An NTF2 domain-containing protein and a nanobody: what each mutation did

The target is an NTF2 domain-containing protein from ginger, *Zingiber officinale*; the sequence used may be one domain of it.

Target sequence: MAFANQYYQILASSPQLLFRFYKEGSTLRRLDHRGEMISVTGMDAIKEKLLSVDYSEYRAEIKTVDGQKSMNGCLTVLVAGYLTGKDDGKKKFAQFFMLAPQDKGYNVLNDIFRLLAPEQAQDAAMRLLVK

Starting nanobody, numbered sequentially along the chain: QVQLVEYGGGSVQAGGYLRLSCVASGSTYSIFTMGWYRQAPGKERELVASIDLVRNTNYADSVKGRFTISRDNAKNTVYLQMNSLKPEDTAVYYCAAQPILSGGDLYWGQGTQVTVSS

In silico complex, binder last:
Amino acid sequence: MAFANQYYQILASSPQLLFRFYKEGSTLRRLDHRGEMISVTGMDAIKEKLLSVDYSEYRAEIKTVDGQKSMNGCLTVLVAGYLTGKDDGKKKFAQFFMLAPQDKGYNVLNDIFRLLAPEQAQDAAMRLLVK
Amino acid sequence: QVQLVEYGGGSVQAGGYLRLSCVASGSTYSIFTMGWYRQAPGKERELVASIDLVRNTNYADSVKGRFTISRDNAKNTVYLQMNSLKPEDTAVYYCAAQPILSGGDLYWGQGTQVTVSS
């Protein structure tokens, strides 16, 4: 999907430009420093939030991208992959986008980013729940 | 809405050079790729060069090594340096801008004439 390629290419090379995908009515969902999911709305706040993470310290590796048409001409996009930092930490992530149509093309209306637990820990937790 | 205005067209002798510029205004945040197309009389409009937001470029084979595209993201401006001009380069040159996921739909400038004399 061309959107995901464009988004993560800019994340990797020029993250200060990521805000250009969004609009004033857009909302991001991110973890804060306390581990709680928070919503960030509006272009200035989104730009500030995206810049608060030094993405030059990370490399994103996209593994899967799924897209689906939704109401009012919107598109939903689910991306899964890995973020690798300079400290050698490799973390799974999932990111959900809702793309809204504009005069020509789309903008990101909603964006939910989550780091995911390692698969081995997830399997162990599931085994405990079955007992 | 995006408006594109081209500058720098004109007449030049073969072997000469010109520099085109195109300034984008309006809802420019969503513009990912900008570029130049050209159309000679009686021919279809063709891509000359394009440059994306992170400066990856693409050139038509007929202009590789002679033309250079660049962009200034702060000014929402794209440039085309045209060196070693040939009579075959004579055309109307159009600035184009591609929004995110436009399905190939583009914003277009009004065009600027480039004429290369023998």

The structures and binding outcomes described here were all computed; none was measured in an experiment.

1. The first variant carried F32Y + L53Y + L101K + Y107F. In the template, F32 in CDR1 packed on target Q6 and I10, and L53 in CDR2 lay against target I10, L17 and R20. In CDR3, L101 packed on target F3 and Y106, while Y107 hydrogen-bonded to target D103 and packed on K104. The variant ranked worse, and the template was kept. Its pose was too uncertain to read new contacts from. One plausible contributor is L101K, which brings a charged side chain to a spot where a greasy one had met target F3 and Y106, but four mutations came together and none can be singled out.

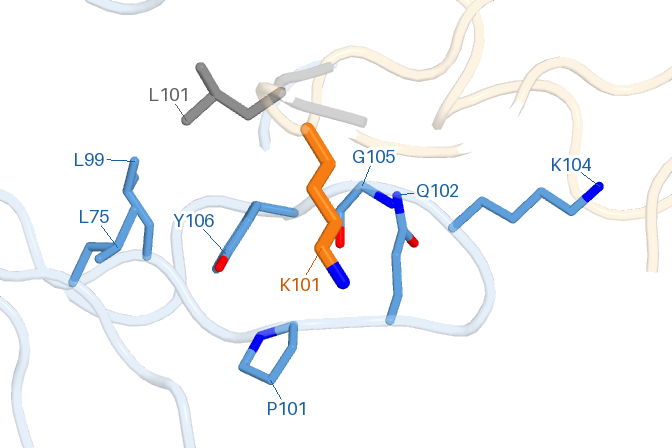
Close-up of L101K laid onto the earlier design's pose, with the old side chain in gray, the new one in orange and target residues including L99, K104 and Y106 in blue. In every panel, a dashed line is a polar contact in that particular model; the text goes by what most predictions agree on, which may be fewer bonds.

2. Next came Y29E + F32Y + L53Q + I100V, again on the starting design. Y29 in CDR1 packed on target F19, R20 and M43; F32 and L53 had the contacts already described. I100 in CDR3 packed on target F21 and shared a backbone-to-backbone hydrogen bond with Y106. This variant is predicted to impair binding, so the template did not change. No reliable set of new contacts emerged. L53Q may have hurt by placing a polar amide beside target I10 and L17, though the combination hides each mutation's share.

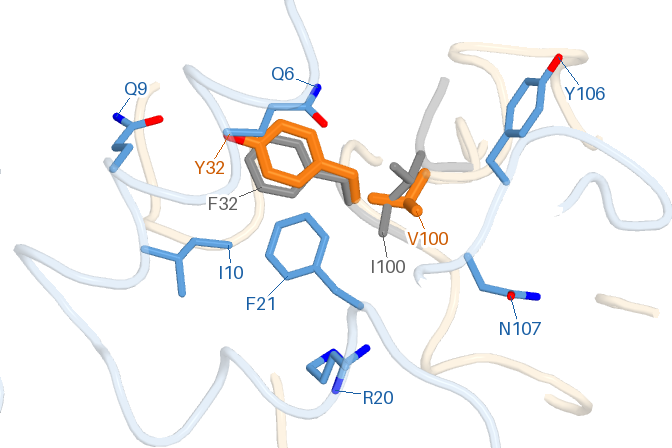
Close-up of I100V and F32Y laid onto the earlier design's pose, with target residues including Q6, I10, F21 and Y106.

3. A single mutation followed: L101P, in the middle of CDR3, where the leucine packed on target F3 and Y106. Predicted affinity was lower, and the starting design remained the template. Because nothing else changed, the drop belongs to this mutation. The new proline's position was not predicted with confidence. Proline is rigid and offers less greasy surface than leucine, which probably suits this contact poorly.

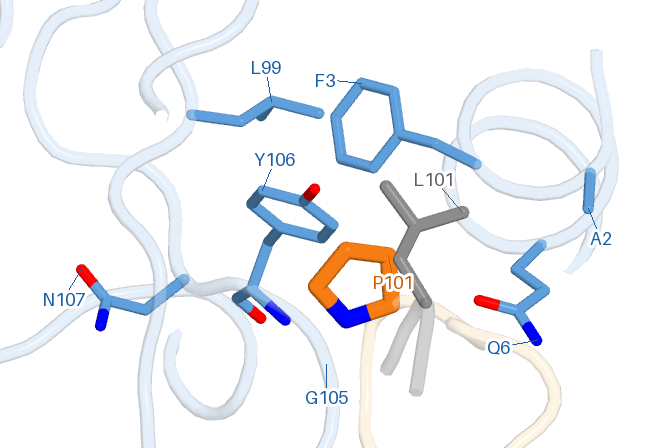
Close-up of L101P, with target residues including F3, L99 and Y106.

4. The variant T28I + I100V + L106I made three conservative-looking changes. T28, in CDR1, made a hydrogen bond to target R20 through its backbone, and L106, late in CDR3, made one to target K104 in the same way. I100 packed on target F21 and paired with the backbone of Y106. The variant ranked worse than the template, which stayed in place. With the pose unclear, the contacts cannot say which change mattered. Valine is smaller than isoleucine, so I100V may have filled the space by target F21 less well.

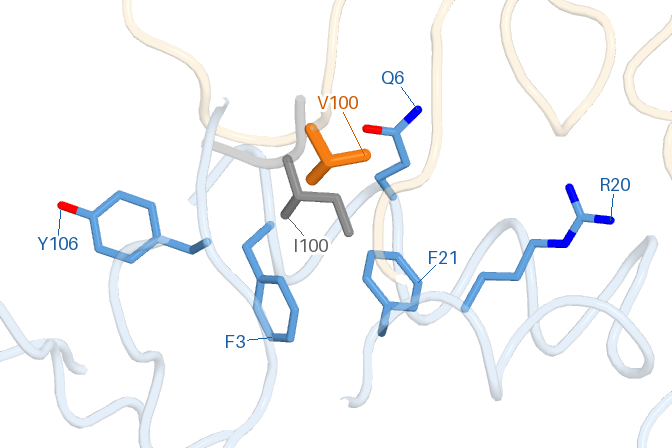
Close-up of I100V, with target residues including Q6, R20, F21 and Y106.

5. F32Y was then tested alone. The phenylalanine sat in CDR1 against target Q6 and I10. The change is predicted to improve binding, and the variant became the new template. Y32 kept both packing contacts, added one with target F21, and formed a hydrogen bond to target Q9. In CDR3, L101 also came to pack on target A2. The likely benefit is that tyrosine keeps the aromatic ring while adding a hydroxyl that can bond with a polar neighbor. F32Y had also been present in the first two variants, so their poorer rankings probably came from their other mutations.

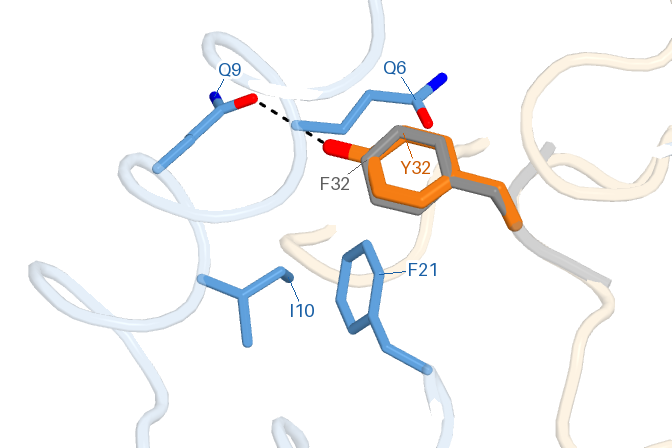
Close-up of F32Y, with target residues Q6, Q9, I10 and F21.

6. On the Y32 template, the next variant was V54L + I100P + G103F + L106P. V54, in CDR2, packed on target I10. I100 packed on target F21 and bonded backbone to backbone with Y106, G103 had no steady target contact, and the L106 backbone bonded to target K104. Predicted affinity was much lower, and the template stood. No trustworthy pose was available. Two prolines may be part of the reason, since proline stiffens a loop and limits backbone hydrogen bonding, and both replaced residues that had bonded through their backbones.

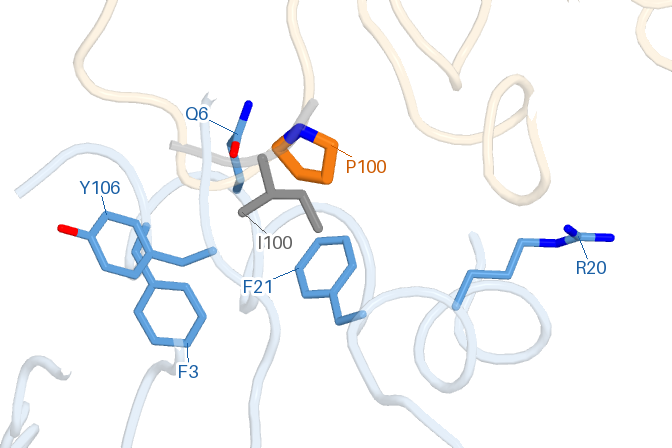
Close-up of I100P, with target residues including F3, F21 and Y106.

7. Three CDR3 mutations came together in I100L + L101I + G103R. Before the change, I100 packed on target F21 and paired with the Y106 backbone; L101 touched target A2, F3 and Y106; and G103 contacted nothing steadily. The variant ranked better and was carried forward as the template. L100 packed on target Q6, R20 and F21. I101 packed on target F3, F21, L99, Y106 and N107, with backbone hydrogen bonds to Q6 and to the backbone of Y106. R103 packed on target K104, G105 and Y106, bonded through its side chain to the backbone of D103, and paired backbone to backbone with K104. Some contacts disappeared: the Y32 bond to target Q9, and the packing of L53 and V54 on I10. The broader greasy contact in CDR3 probably outweighed these losses, though the three mutations' effects cannot be separated.

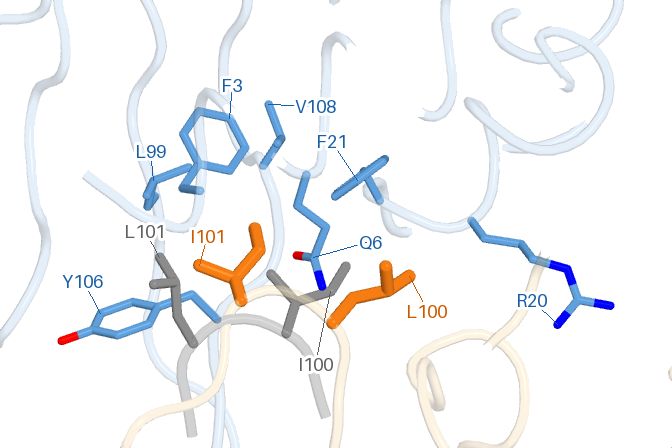
Close-up of L101I and I100L, with target residues including F3, F21, L99 and Y106.

8. The variant Y29F + S30R + I101Y + D105T spanned CDR1 and CDR3. Y29 now packed only on target F19, S30 hydrogen-bonded to target Q102, and D105 packed on target K104. I101 held the broad greasy contact and the two backbone bonds just described. The variant is predicted to impair binding severely, leaving the template unchanged. Its new contacts could not be placed with confidence. I101Y may have contributed, because tyrosine is bulkier and more polar than the isoleucine it replaced, but three other changes accompanied it.

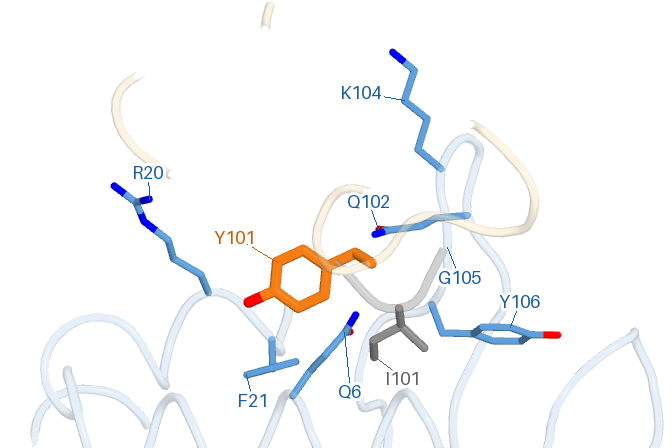
Close-up of I101Y, with target residues including F21, Q102, K104 and Y106.

9. S30P + Y32K + P99A + Y107F was the next combination. S30 bonded to target Q102, and Y32 packed on target Q6 and I10. At the start of CDR3, P99 packed on target K104 and G105; near its end, Y107 bonded to target D103 and packed on D103 and K104. This variant ranked far worse, so the template was retained. The prediction gave no dependable view of the altered interface. Y32K swaps an aromatic ring for a flexible charged chain beside greasy target I10, a likely but unisolated cost.

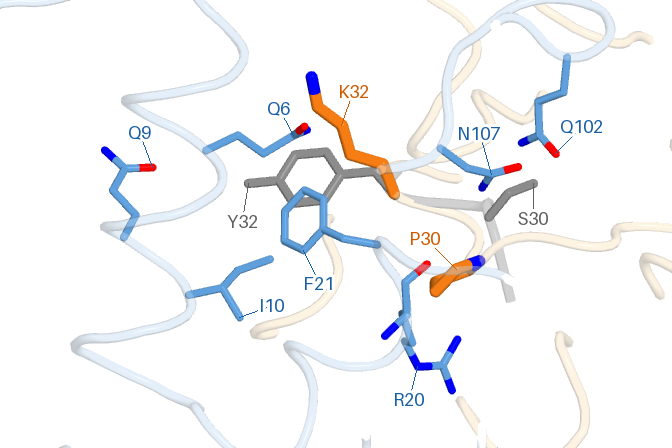
Close-up of S30P and Y32K laid onto the earlier design's pose, with target residues including Q6, I10, F21 and Q102.

10. In S30I + L106I + Y107W, S30 and Y107 again began with their hydrogen bonds to target Q102 and D103, and Y107 with its packing on D103 and K104. L106 made only slight contact with target K104. Predicted affinity fell steeply, and the template was not replaced. Where the new side chains settled remained unclear. Both S30I and Y107W remove a hydroxyl group from a position that had hydrogen-bonded to the target, which may explain part of the fall.

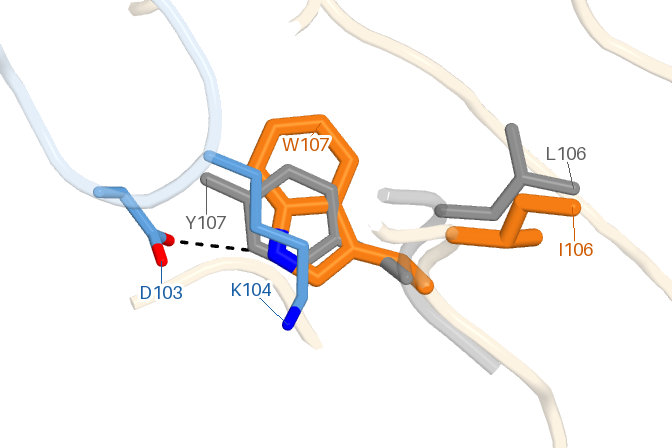
Close-up of Y107W and L106I, with target residues D103 and K104.

11. The variant Y29D + L53V + G104N + D105E followed. Y29 packed on target F19, L53 on target L17 and R20, and D105 on target K104, which G104 met only lightly. The variant ranked worse, and the template held. This time the new contacts could be read: D29 formed a salt bridge with target R20, and E105 formed one with target K104 while still packing on it. V53 packed on target I10 and L17 but lost R20, and N104 had no steady contact. Y32 bonded to target Q9 again, and the R103 side chain moved its bond from the backbone of D103 to that of G105. These contacts do not explain the poorer ranking; two added salt bridges were evidently not enough.

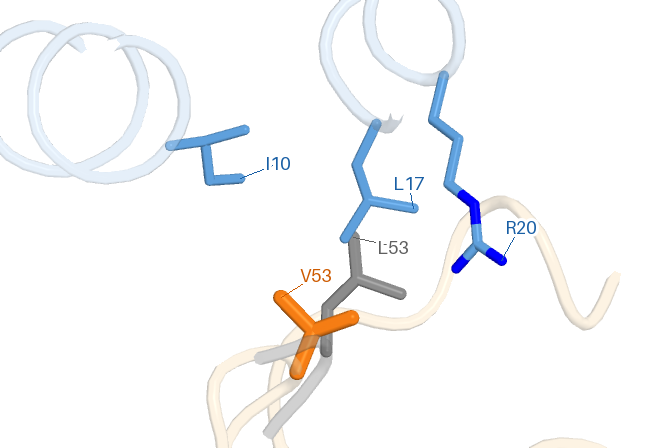
Close-up of L53V, with target residues I10, L17 and R20.

12. Y29S + V54L + P99L + D105E changed all three CDRs. Y29 packed on target F19, V54 lightly met target S13, S14 and L17, P99 packed on target K104 and G105, and D105 packed on K104. The variant is predicted to improve binding and was adopted as the template. S29 bonded to target R20 through its backbone, L54 packed on target I10, L99 packed on target Q102, and E105 added a salt bridge to its packing on K104. Elsewhere, the L100 backbone took over a bond to target Q6 from I101, the R103 side chain bonded to the backbone of G105 instead of D103, and Y107 gained a bond to the D103 backbone. Q1 lost its backbone bond to D103. Glutamate's longer acidic chain probably helps it reach positively charged K104, but D105E also appeared in the previous variant, so it cannot account for the gain by itself.

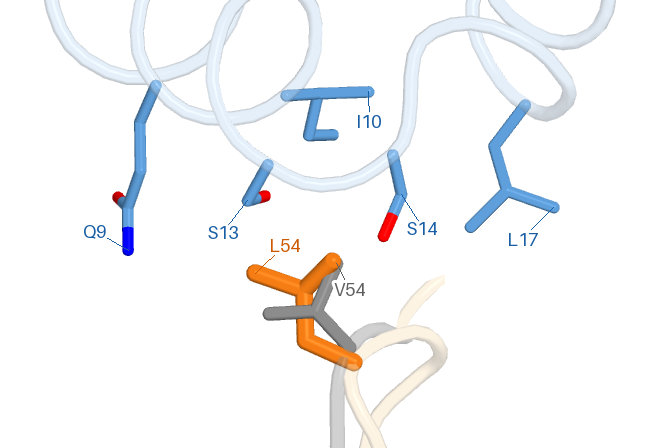
Close-up of V54L, with target residues including I10, S13, S14 and L17.

13. L54T tested the CDR2 position alone, replacing the leucine that packed on target I10. The ranking was essentially unchanged, and the template was kept. T54 made only light contact with target S14 and L17. The greasy contact with I10 therefore seems to contribute little to predicted affinity.

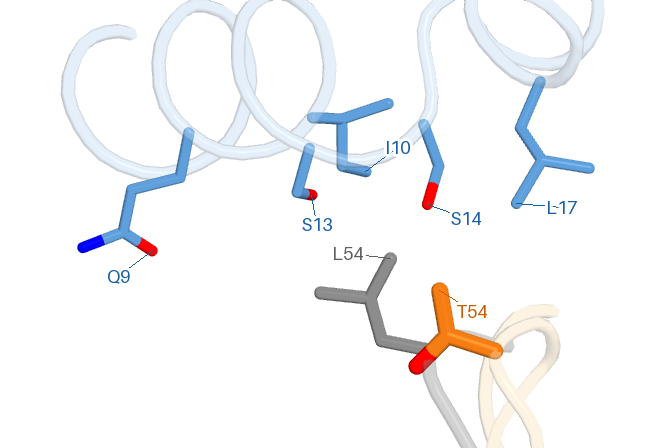
Close-up of L54T, with target residues including I10, S14 and L17.

14. The variant Y32S + L99S + I101F altered CDR1 and CDR3. Y32 now touched target Q6 and I10 only lightly, L99 packed on target Q102, and I101 kept its packing on target F3, F21, L99, Y106 and N107 and its backbone pairing with Y106. The variant ranked far worse, so it was not carried forward. Its binding pose could not be defined with confidence. The two serines are much smaller than the side chains they replaced and may have left gaps, though I101F could also be responsible.

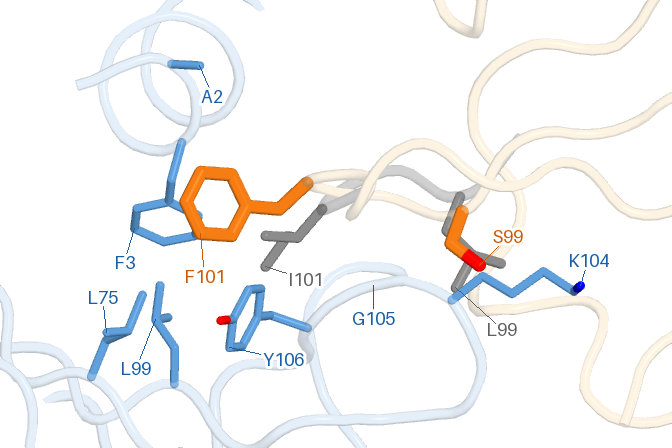
Close-up of I101F and L99S, with target residues including F3, L99, K104 and Y106.

15. L100F + I101F + S102A changed three neighbors in CDR3. L100 bonded to target Q6 through its backbone and packed on R20 and F21, I101 had the contacts just listed, and S102 lightly met target K104 and G105. Predicted affinity was far lower, and the template survived. F100 packed on target F3, Q6, Y7 and F21; F101 packed on target A2, F3, L75, L99 and Y106, with a backbone bond to Q6. A102 still made only light contact. S30 bonded to target N107 and Y32 packed more firmly on Q6 and I10, but L53 lost R20 and E105 lost its salt bridge with K104. The bulkier aromatic rings probably disturbed the surrounding fit, at a cost their extra packing did not repay.

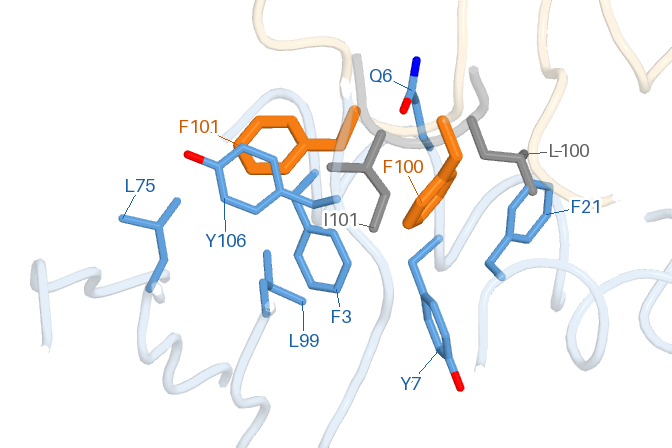
Close-up of I101F and L100F, with target residues including F3, F21, L75, L99 and Y106.

The best design overall was the variant from trial 12. It differs from the starting nanobody by Y29S + F32Y + V54L + P99L + I100L + L101I + G103R + D105E, and its predicted affinity is far higher, with moderate confidence in the modelled interface.

Final nanobody: QVQLVEYGGGSVQAGGYLRLSCVASGSTSSIYTMGWYRQAPGKERELVASIDLLRNTNYADSVKGRFTISRDNAKNTVYLQMNSLKPEDTAVYYCAAQLLISRGELYWGQGTQVTVSS

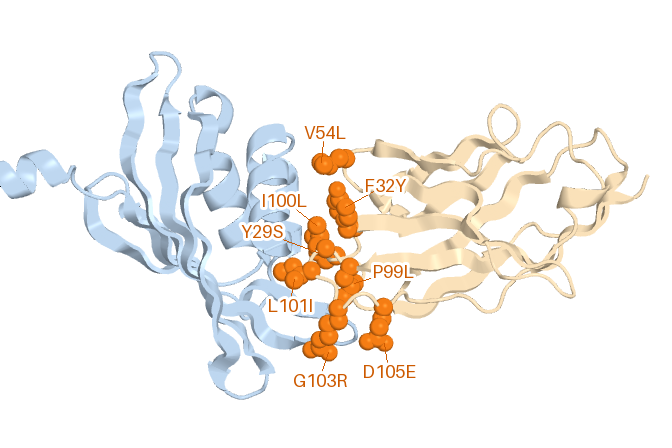
The whole final complex, with the target in pale blue, the nanobody in pale orange and the side chains that differ from the start shown as orange spheres.

What this target wants from a binder, according to the predictions, is a greasy center in CDR3 with polar and charged contacts around it. Positions 100 and 101 carry that center, against target F3, F21, L99 and Y106. The predictions favor leucine at 100 and isoleucine at 101, a pair that arrived together with G103R. Proline at 101 did harm by itself; lysine, tyrosine and phenylalanine there appeared only in losing combinations, as did valine, proline and phenylalanine at 100.

Around the center, the predictions favor arginine at 103, which reaches the target backbone near K104 and G105, and glutamate at 105, which can pair with K104, though neither was tested alone. Keeping S30 and Y107, with their hydrogen bonds to target Q102 and D103, also looks prudent: every variant that replaced either one ranked worse, always alongside other changes.

In CDR1, tyrosine at 32 has the clearest support, because F32Y improved the prediction alone. Lysine and serine there came only in much poorer combinations. Serine at 29 belonged to the best design, but its own share is unknown. In CDR2, leucine at 53 is the safer choice, since no variant that replaced it did better, while position 54 tolerates either leucine or threonine. The main things to avoid are proline or bulky aromatics in the CDR3 center, charge pressed against its greasy contacts, and the assumption that an added salt bridge will by itself raise predicted affinity.